Substitutions in a minibinder against a HAD family hydrolase

The target, a HAD family hydrolase or one domain of it: MMLPPRVSAIVFDCDGLLLDTESCWSRAEAALFAEHGHEFGPTEKDMLIGRSVPAACAELARFFGRPDDSPLIEVDLLARVAGELSDGVAPMPGARVLLDAVAGRVPVAVATNSPRQLLSAALSTSGLGRYFEVSVTADDVAHAKPHPEPYLVAFERLGARPSDGVALEDSSTGVVAAQAAGAFVIAVPSQAGKALTADFVTDALTDPEIVAWGRTVRELE

The starting binder, a minibinder of 87 residues: MSEDEEFFELFRELERELRKYLDKKVVGRIQFIIFYLLESGDDKDIRNRVVELLEEIFEEHDEDPELAEDFLELFRRFFKFKRRRRR

Backbone model:
Amino acid sequence: MMLPPRVSAIVFDCDGLLLDTESCWSRAEAALFAEHGHEFGPTEKDMLIGRSVPAACAELARFFGRPDDSPLIEVDLLARVAGELSDGVAPMPGARVLLDAVAGRVPVAVATNSPRQLLSAALSTSGLGRYFEVSVTADDVAHAKPHPEPYLVAFERLGARPSDGVALEDSSTGVVAAQAAGAFVIAVPSQAGKALTADFVTDALTDPEIVAWGRTVRELE
Amino acid sequence: MSEDEEFFELFRELERELRKYLDKKVVGRIQFIIFYLLESGDDKDIRNRVVELLEEIFEEHDEDPELAEDFLELFRRFFKFKRRRRR
């Protein structure tokens, strides 16, 4: 599929697409485990992968021998993630280059399932916040991804039709949301061995086709 | 100026002071916990446990215990004030 040369707007996922927030989560999880007297490595990380935060924390509560403390463990984990994001988060490779190329020439926004506080910390300390006047978070919608609402709201706030727009995503949940909104979807899978089906698929934002597209894409009007 | 506006301005000032004495990660944890407590519902048991967590963080990381105690006292007064206004 050819990348569209003219677009109404570009809406970006954040976690795993623009920002390496998984490293922040892993450090927060390691600190939480250490507080409870446990080592944290790949086996322990596997306990958490693929679960919602409440479900992961319920399992952690049982694992730590504190089955009634799941809500407290959740607050502690999220607070530690916020702390890691406040210390700094790295952009994904190619993210800043793409944003430098398109921002100011095409309307851009973020659409994320993260709460506002976590997104704000991550954008501030990564240096990517300056690209975005518009961001849509879990706090702004009634239905998170895979529902299309986060993308629909983002395009609406940019004054753009999703059918003329592009969305960039790293996850199947996000791709489903963006497709349901009617956008052209560029998928950049963040999980090894996980195949995604989208209008354009690439391994990284450093892909020469993505870099060239960022330099040449124009606003539809 | 309303009491809520005055409290948030004072809160921001204390936060700025905490950043002088505490690591960025610790300040970020404290900020999230306080925001959680300000936005949380009426589950008194979880709120009490979260306040204990905040106190533990200050005990472990605070190099100016007088400032930390002043902050915790201000927070406890605000928490009581917020509960009354919700009724």

The site lies mainly along one target helix, which presents the nonpolar P71, L72, V75, L78, A79 and A82, the small G83, and the charged D76, R80 and E84. The target's S86, D87, Q117 and L118 adjoin it, as do R66 and D69 in a loop. The binder meets this surface with its second and third helices. Every structure and outcome here is computed, and none has been checked by experiment.

Each design makes one substitution in the reference, meaning the best design so far. We begin with the starting binder in that role.

Q: The binder's R29, in helix 2, forms a salt bridge with target D76 and lies against A79 and the like-charged R80. Is predicted binding impaired by R29K?

A: Yes, severely. The lysine touches target A79 and G83 and remains near R80, but the bridge to D76 is gone, as is the contact of binder V50 with target V75. Charge alone is evidently not enough. Arginine's longer reach and broad guanidinium group probably suit this spot better.

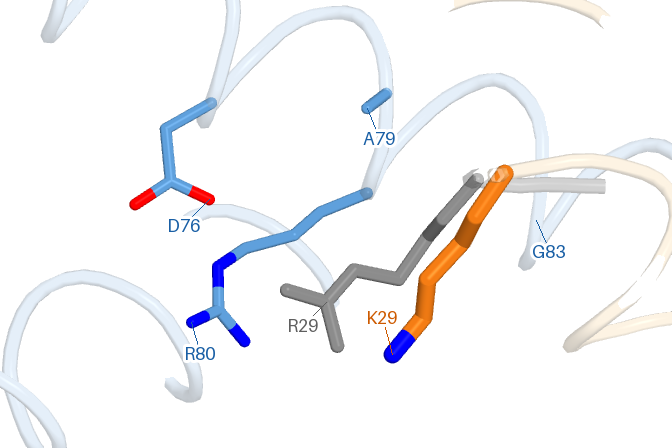
R29K beside target D76, A79, R80 and G83, with the old side chain in gray, the new one in orange and the target's residues in blue. Here and below, any dashes link polar atoms that lie close in one sampled model; the description keeps to bonds found in a majority of the models.

Q: The binder's K25, also in helix 2, rests on target G83, E84 and D87, pairs with E84 and sits near the positive R27. Would the K25E variant be expected to bind less well than the reference?

A: Yes, much weaker binding is predicted. The model finds no reliable placement for the binder, so there are no new contacts to read. The likely cause is that a negative side chain now faces two acidic residues, turning attraction into repulsion.

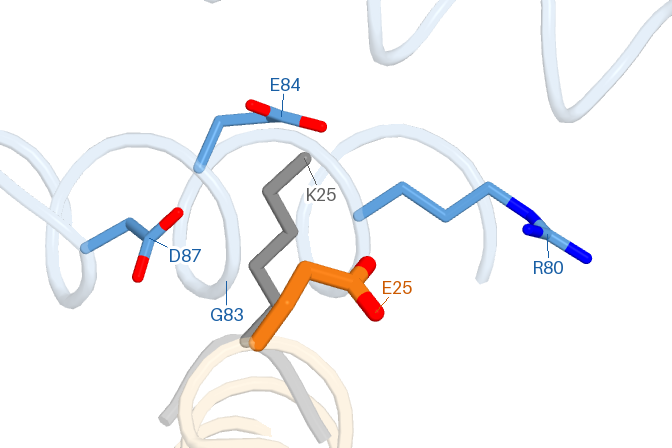
K25E with target R80, G83, E84 and D87.

Q: The binder's F32, in helix 2, covers a nonpolar patch made of target L78, A79, A82 and L118. Is predicted binding gained or reduced with F32V?

A: Greatly reduced, and again the binder's position is uncertain. Valine is hydrophobic, but it is probably too short to span the patch, and its branching near the backbone is poorly suited to a helix.

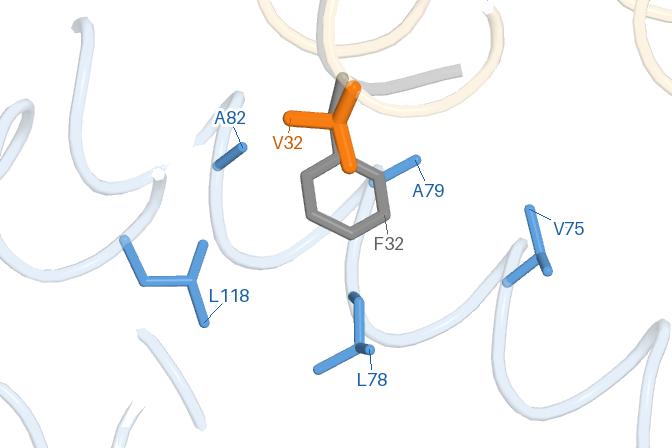
F32V with target V75, L78, A79, A82 and L118.

Q: Alanine is smaller still, but comfortable in a helix. With F32A replacing the ring that lies on target L78, A79, A82 and L118, does the variant gain or lose predicted affinity?

A: It loses a great deal of predicted affinity. The alanine only grazes target V75 and A79, and the binder shifts. New salt bridges, from binder K25 to target D87 and from binder R29 to target E35, do not compensate. This suggests that the ring's bulk helps fix the binder in place.

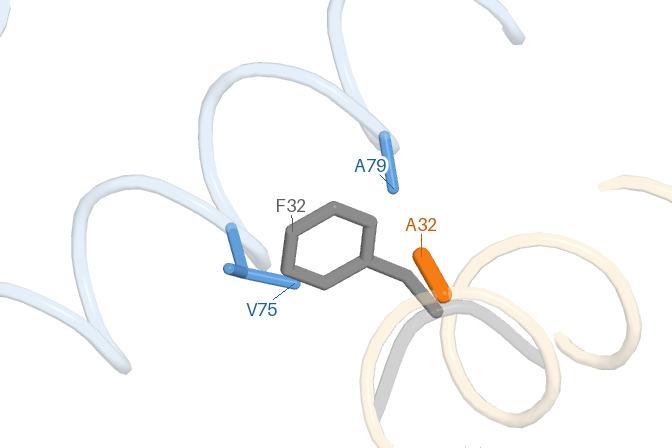
F32A with target V75 and A79, the old binder laid onto the new pose.

Q: Leucine offers the same patch a larger hydrocarbon side chain. Is predicted binding impaired by F32L?

A: Yes, badly, and no trustworthy arrangement of the complex emerges. Leucine is both hydrophobic and favorable in helices, so the missing ingredient seems to be phenylalanine's size or flat shape.

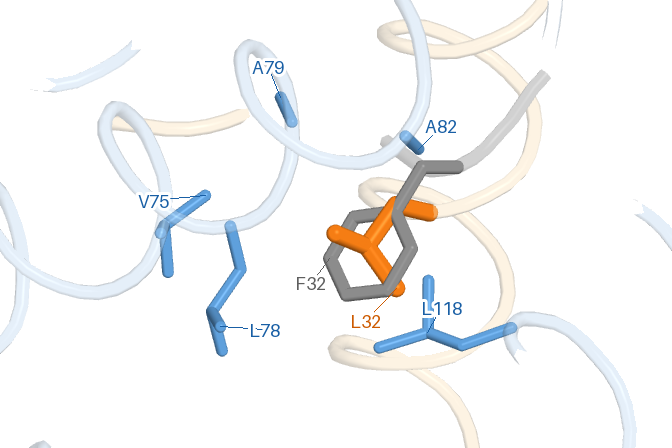
F32L with target V75, L78, A79, A82 and L118.

Q: Methionine is long and flexible. Would F32M, at that same patch, be expected to bind less well than the reference?

A: Yes, far weaker binding is predicted. The methionine reaches target L78, A79 and A82 but misses L118. Taken together, the substitutions here suggest that a broad, rigid ring fills the space between the main target helix and L118 in a way these aliphatic side chains cannot.

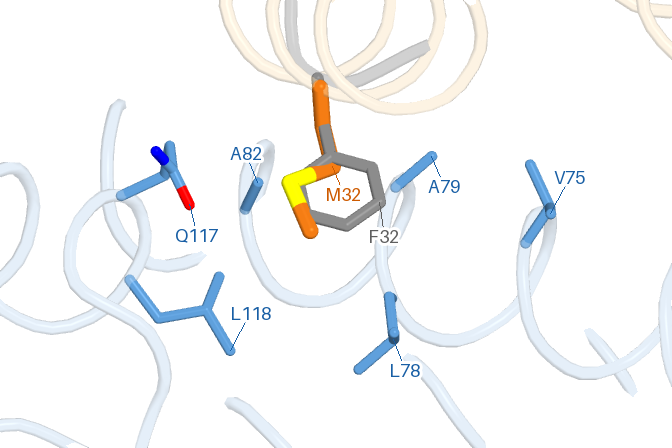
F32M with target V75, L78, A79, A82, Q117 and L118.

Q: In helix 3, the binder's R49 makes a salt bridge with target D69 and leans on L72. Is predicted binding gained or reduced with R49A?

A: Reduced. The alanine still touches target L72 but cannot pair with D69, which is the simplest explanation. Binder R29 also loses its bridge to target D76, and binder V50 its contact with V75, so the cost may be spread across the interface.

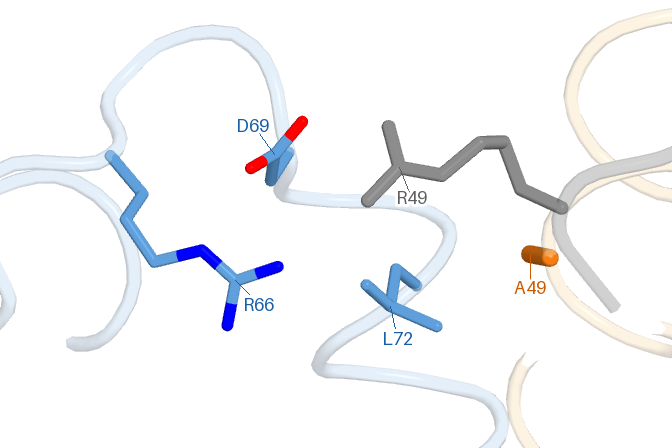
R49A with target R66, D69 and L72.

Q: The binder's E60, in helix 3, sits near another negative residue, the target's E35. Does the E60I variant gain or lose predicted affinity?

A: It loses predicted affinity. The isoleucine makes no lasting contact with the target. Removing a repulsion ought to help, so the contacts do not explain the result. Perhaps an exposed, branched hydrophobic residue suits the binder's own helix less well.

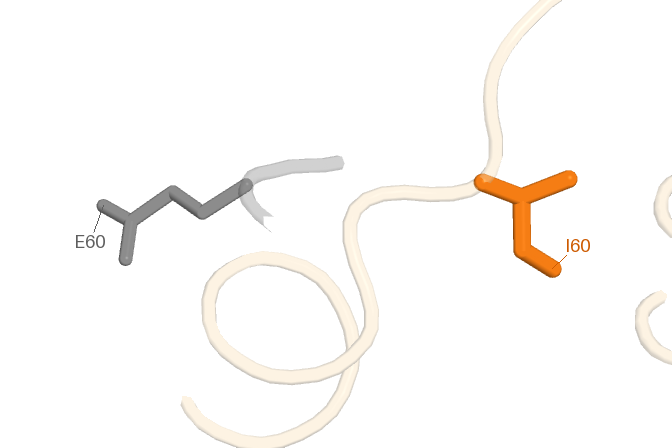
E60I, the old binder laid onto the new pose, with no target residue close enough to be drawn.

Q: The binder's F35, in helix 2, lies against target Q117. Is predicted binding impaired by F35Y?

A: No, it is essentially preserved. Tyrosine keeps the contact with Q117, and its hydroxyl appears to bring neither benefit nor cost. The reference retains phenylalanine.

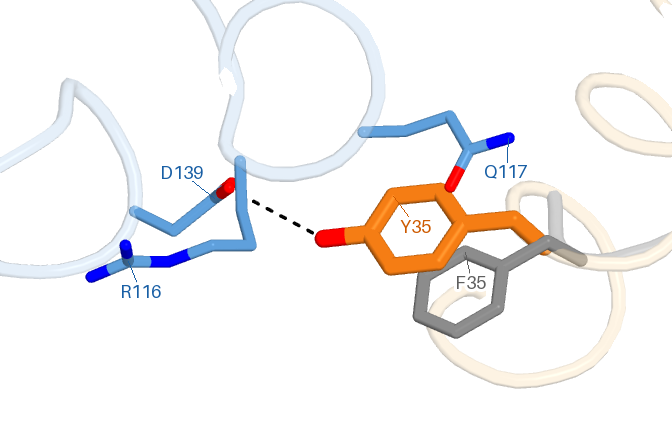
F35Y with target R116, Q117 and D139.

Q: Return to the binder's R29, which bridges to target D76 and touches A79 and R80. Would R29A be expected to bind less well than the reference?

A: Yes, much weaker binding is predicted, and the model cannot settle on a position for the binder. Alanine removes any repulsion from target R80, but also the salt bridge and most of the contact surface. Since lysine fares poorly too, arginine's combination of reach, shape and charge probably matters.

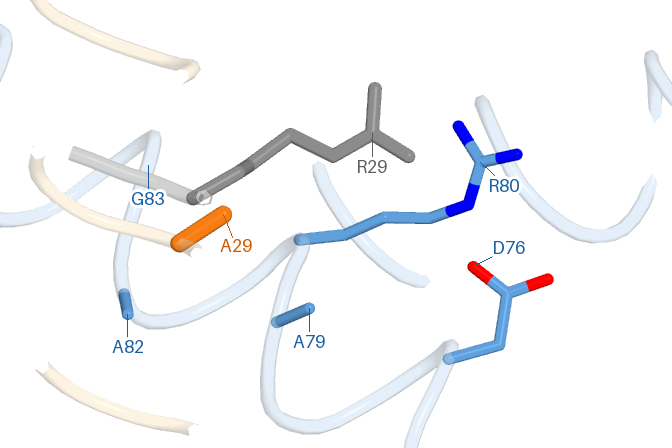
R29A with target D76, A79, R80, A82 and G83.

Q: The binder's K24, near the start of helix 2, touches target D87. Is predicted binding gained or reduced with K24P?

A: Gained, and this design becomes the reference. The proline only brushes target G83, S86 and D87. Binder K25 is no longer close to the like-charged target R27, but that also happens in several poorer designs. A more plausible reason is that proline, often favorable in the first turn of a helix, stiffens the backbone next to K25.

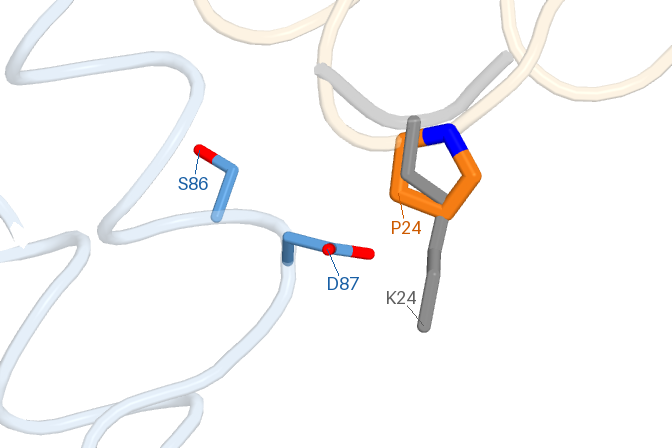
K24P with target S86 and D87.

Q: With P24 carried forward, consider the binder's L53, in helix 3, which rests against target D76. Does the L53F variant gain or lose predicted affinity?

A: It loses heavily in the prediction. The ring touches target L72 as well as D76, but binder V50 loses its contact with V75. The rigid bulk may wedge helix 3 away from the surface, so an added contact need not mean a better fit.

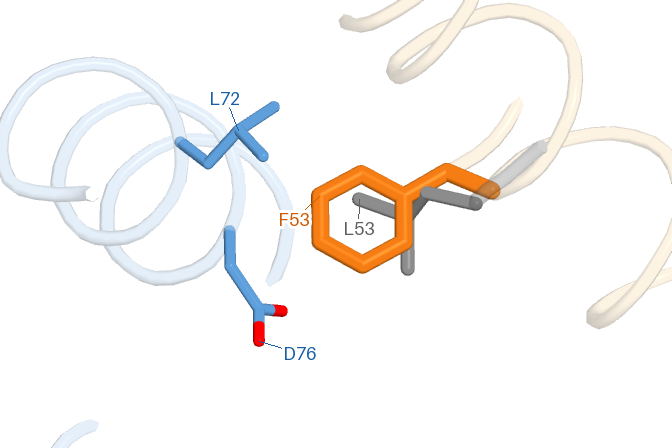
L53F with target L72 and D76.

Q: The binder's K25 still lies along target G83, E84 and D87, with a salt bridge to E84. Is predicted binding impaired by K25R?

A: No, it is preserved. Arginine keeps those contacts and adds a bridge to D87, without a clear gain. Set beside the glutamate result, this suggests that the acidic patch needs a positive partner and accepts either one. Lysine stays in the reference.

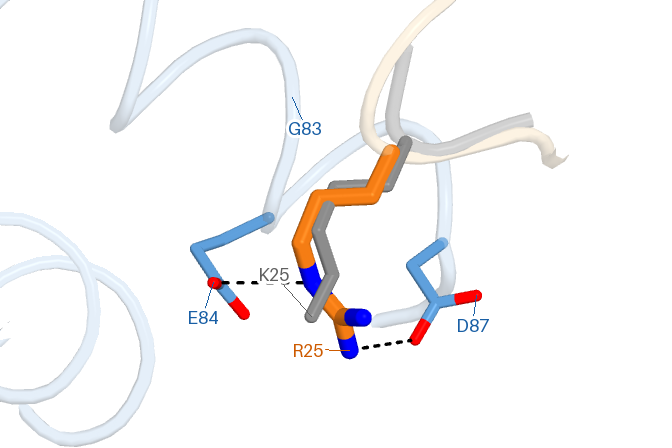
K25R with target G83, E84 and D87.

Q: Back at the binder's L53, which touches target D76, would L53K be expected to bind less well than the reference?

A: No, comparable binding is predicted. The lysine gives up the D76 contact and forms a salt bridge with target E35, while approaching the positive R80. These effects may roughly cancel, and a flexible chain can presumably avoid the crowding that a ring causes. Leucine is retained.

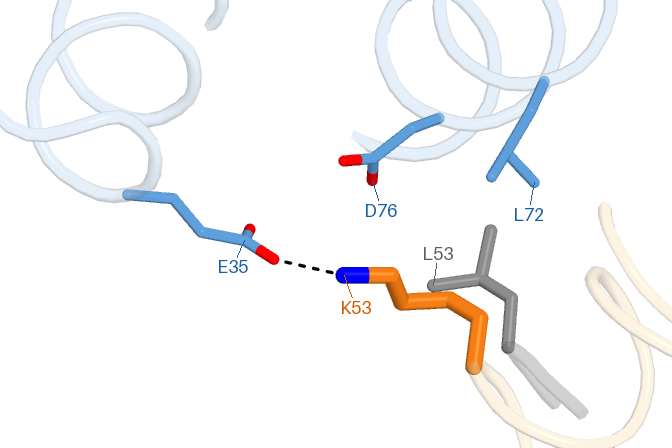
L53K with target E35, L72 and D76.

Q: The binder's D23, in the loop before helix 2, has no persistent contact with the target. Is predicted binding gained or reduced with D23T?

A: Neither; it is about unchanged, and D23 stays. Threonine does not engage the target either. Notably, the bridge from binder R29 to target D76 disappears at no evident cost, which cautions against attributing all of R29's value to that one pairing.

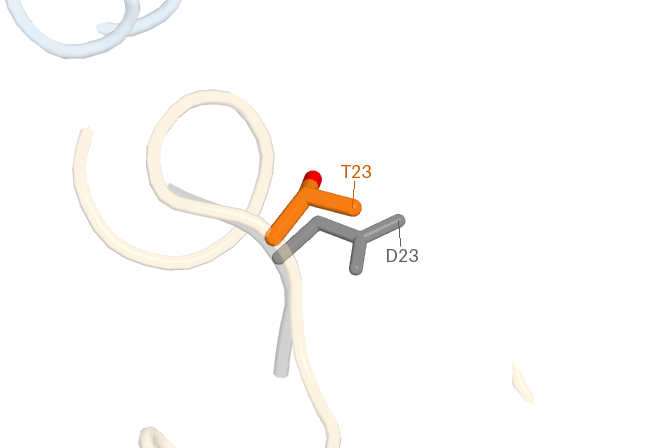
D23T, with no target residue close enough to be drawn.

Q: Its neighbor in the binder's loop, L22, likewise makes no steady contact with the target. Does the L22A variant gain or lose predicted affinity?

A: It gains predicted affinity and becomes the reference, now carrying A22 and P24. The alanine also stays clear of the target, so direct contacts offer no explanation. A smaller side chain might let the loop settle and present helix 2 more favorably, but that is conjecture.

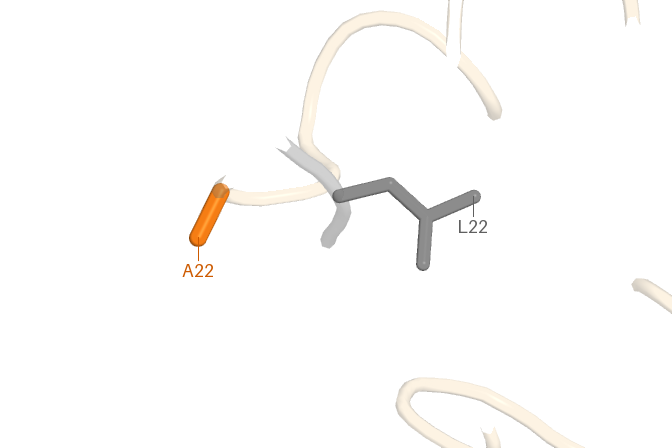
L22A, with no target residue close enough to be drawn.

Q: In this reference, the binder's R49 pairs with target D69, touches L72 and lies near the positive R66. Is predicted binding impaired by R49K?

A: No, it is preserved. Lysine keeps the D69 bridge and the L72 contact and is no longer near R66, though binder K25 again approaches target R27. Given the loss with alanine, a long, positive side chain seems to be what counts here. The reference keeps arginine.

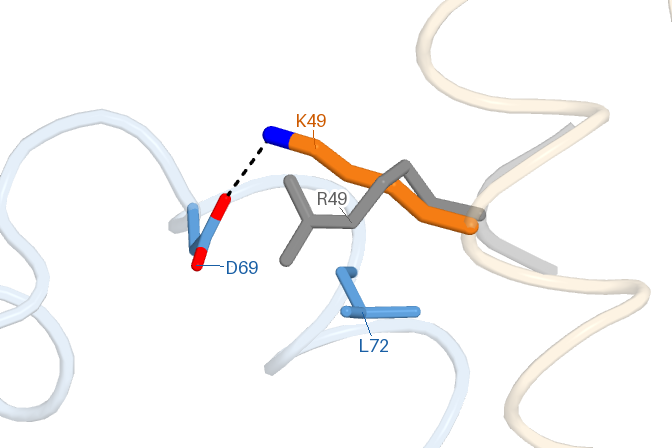
R49K with target D69 and L72.

The best design overall therefore carries L22A and K24P. Its interface is modelled with confidence, and it is predicted to bind far better than the starting binder.

Its sequence: MSEDEEFFELFRELERELRKYADPKVVGRIQFIIFYLLESGDDKDIRNRVVELLEEIFEEHDEDPELAEDFLELFRRFFKFKRRRRR

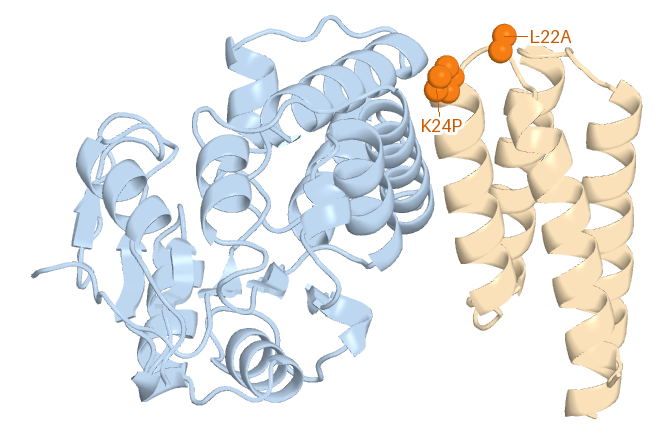
The whole final complex, with the target in pale blue, the binder in pale orange and the side chains that differ from the start as orange spheres.

What, then, does this target want from a binder? The predictions favor phenylalanine at binder position 32, covering target L78, A79, A82 and L118, and arginine at 29, lying across A79 and R80 toward D76. On either side they favor long, positive residues, lysine or arginine, at 25 for target E84 and D87 and at 49 for D69. Position 35 accepts phenylalanine or tyrosine against target Q117, and 53 accepts leucine or lysine. Binder I33, Y36, I46 and V50 complete the packing along target A79, V75 and P71, although their preferences are untested.

The predictions argue against a smaller or nonaromatic residue at binder position 32, lysine or alanine at 29, a negative charge at 25, alanine at 49, a bulky ring at 53 and isoleucine at 60. They favor keeping the central contacts intact, with alanine at 22 and proline at 24, where the benefit probably comes from shaping the binder's backbone as it enters helix 2.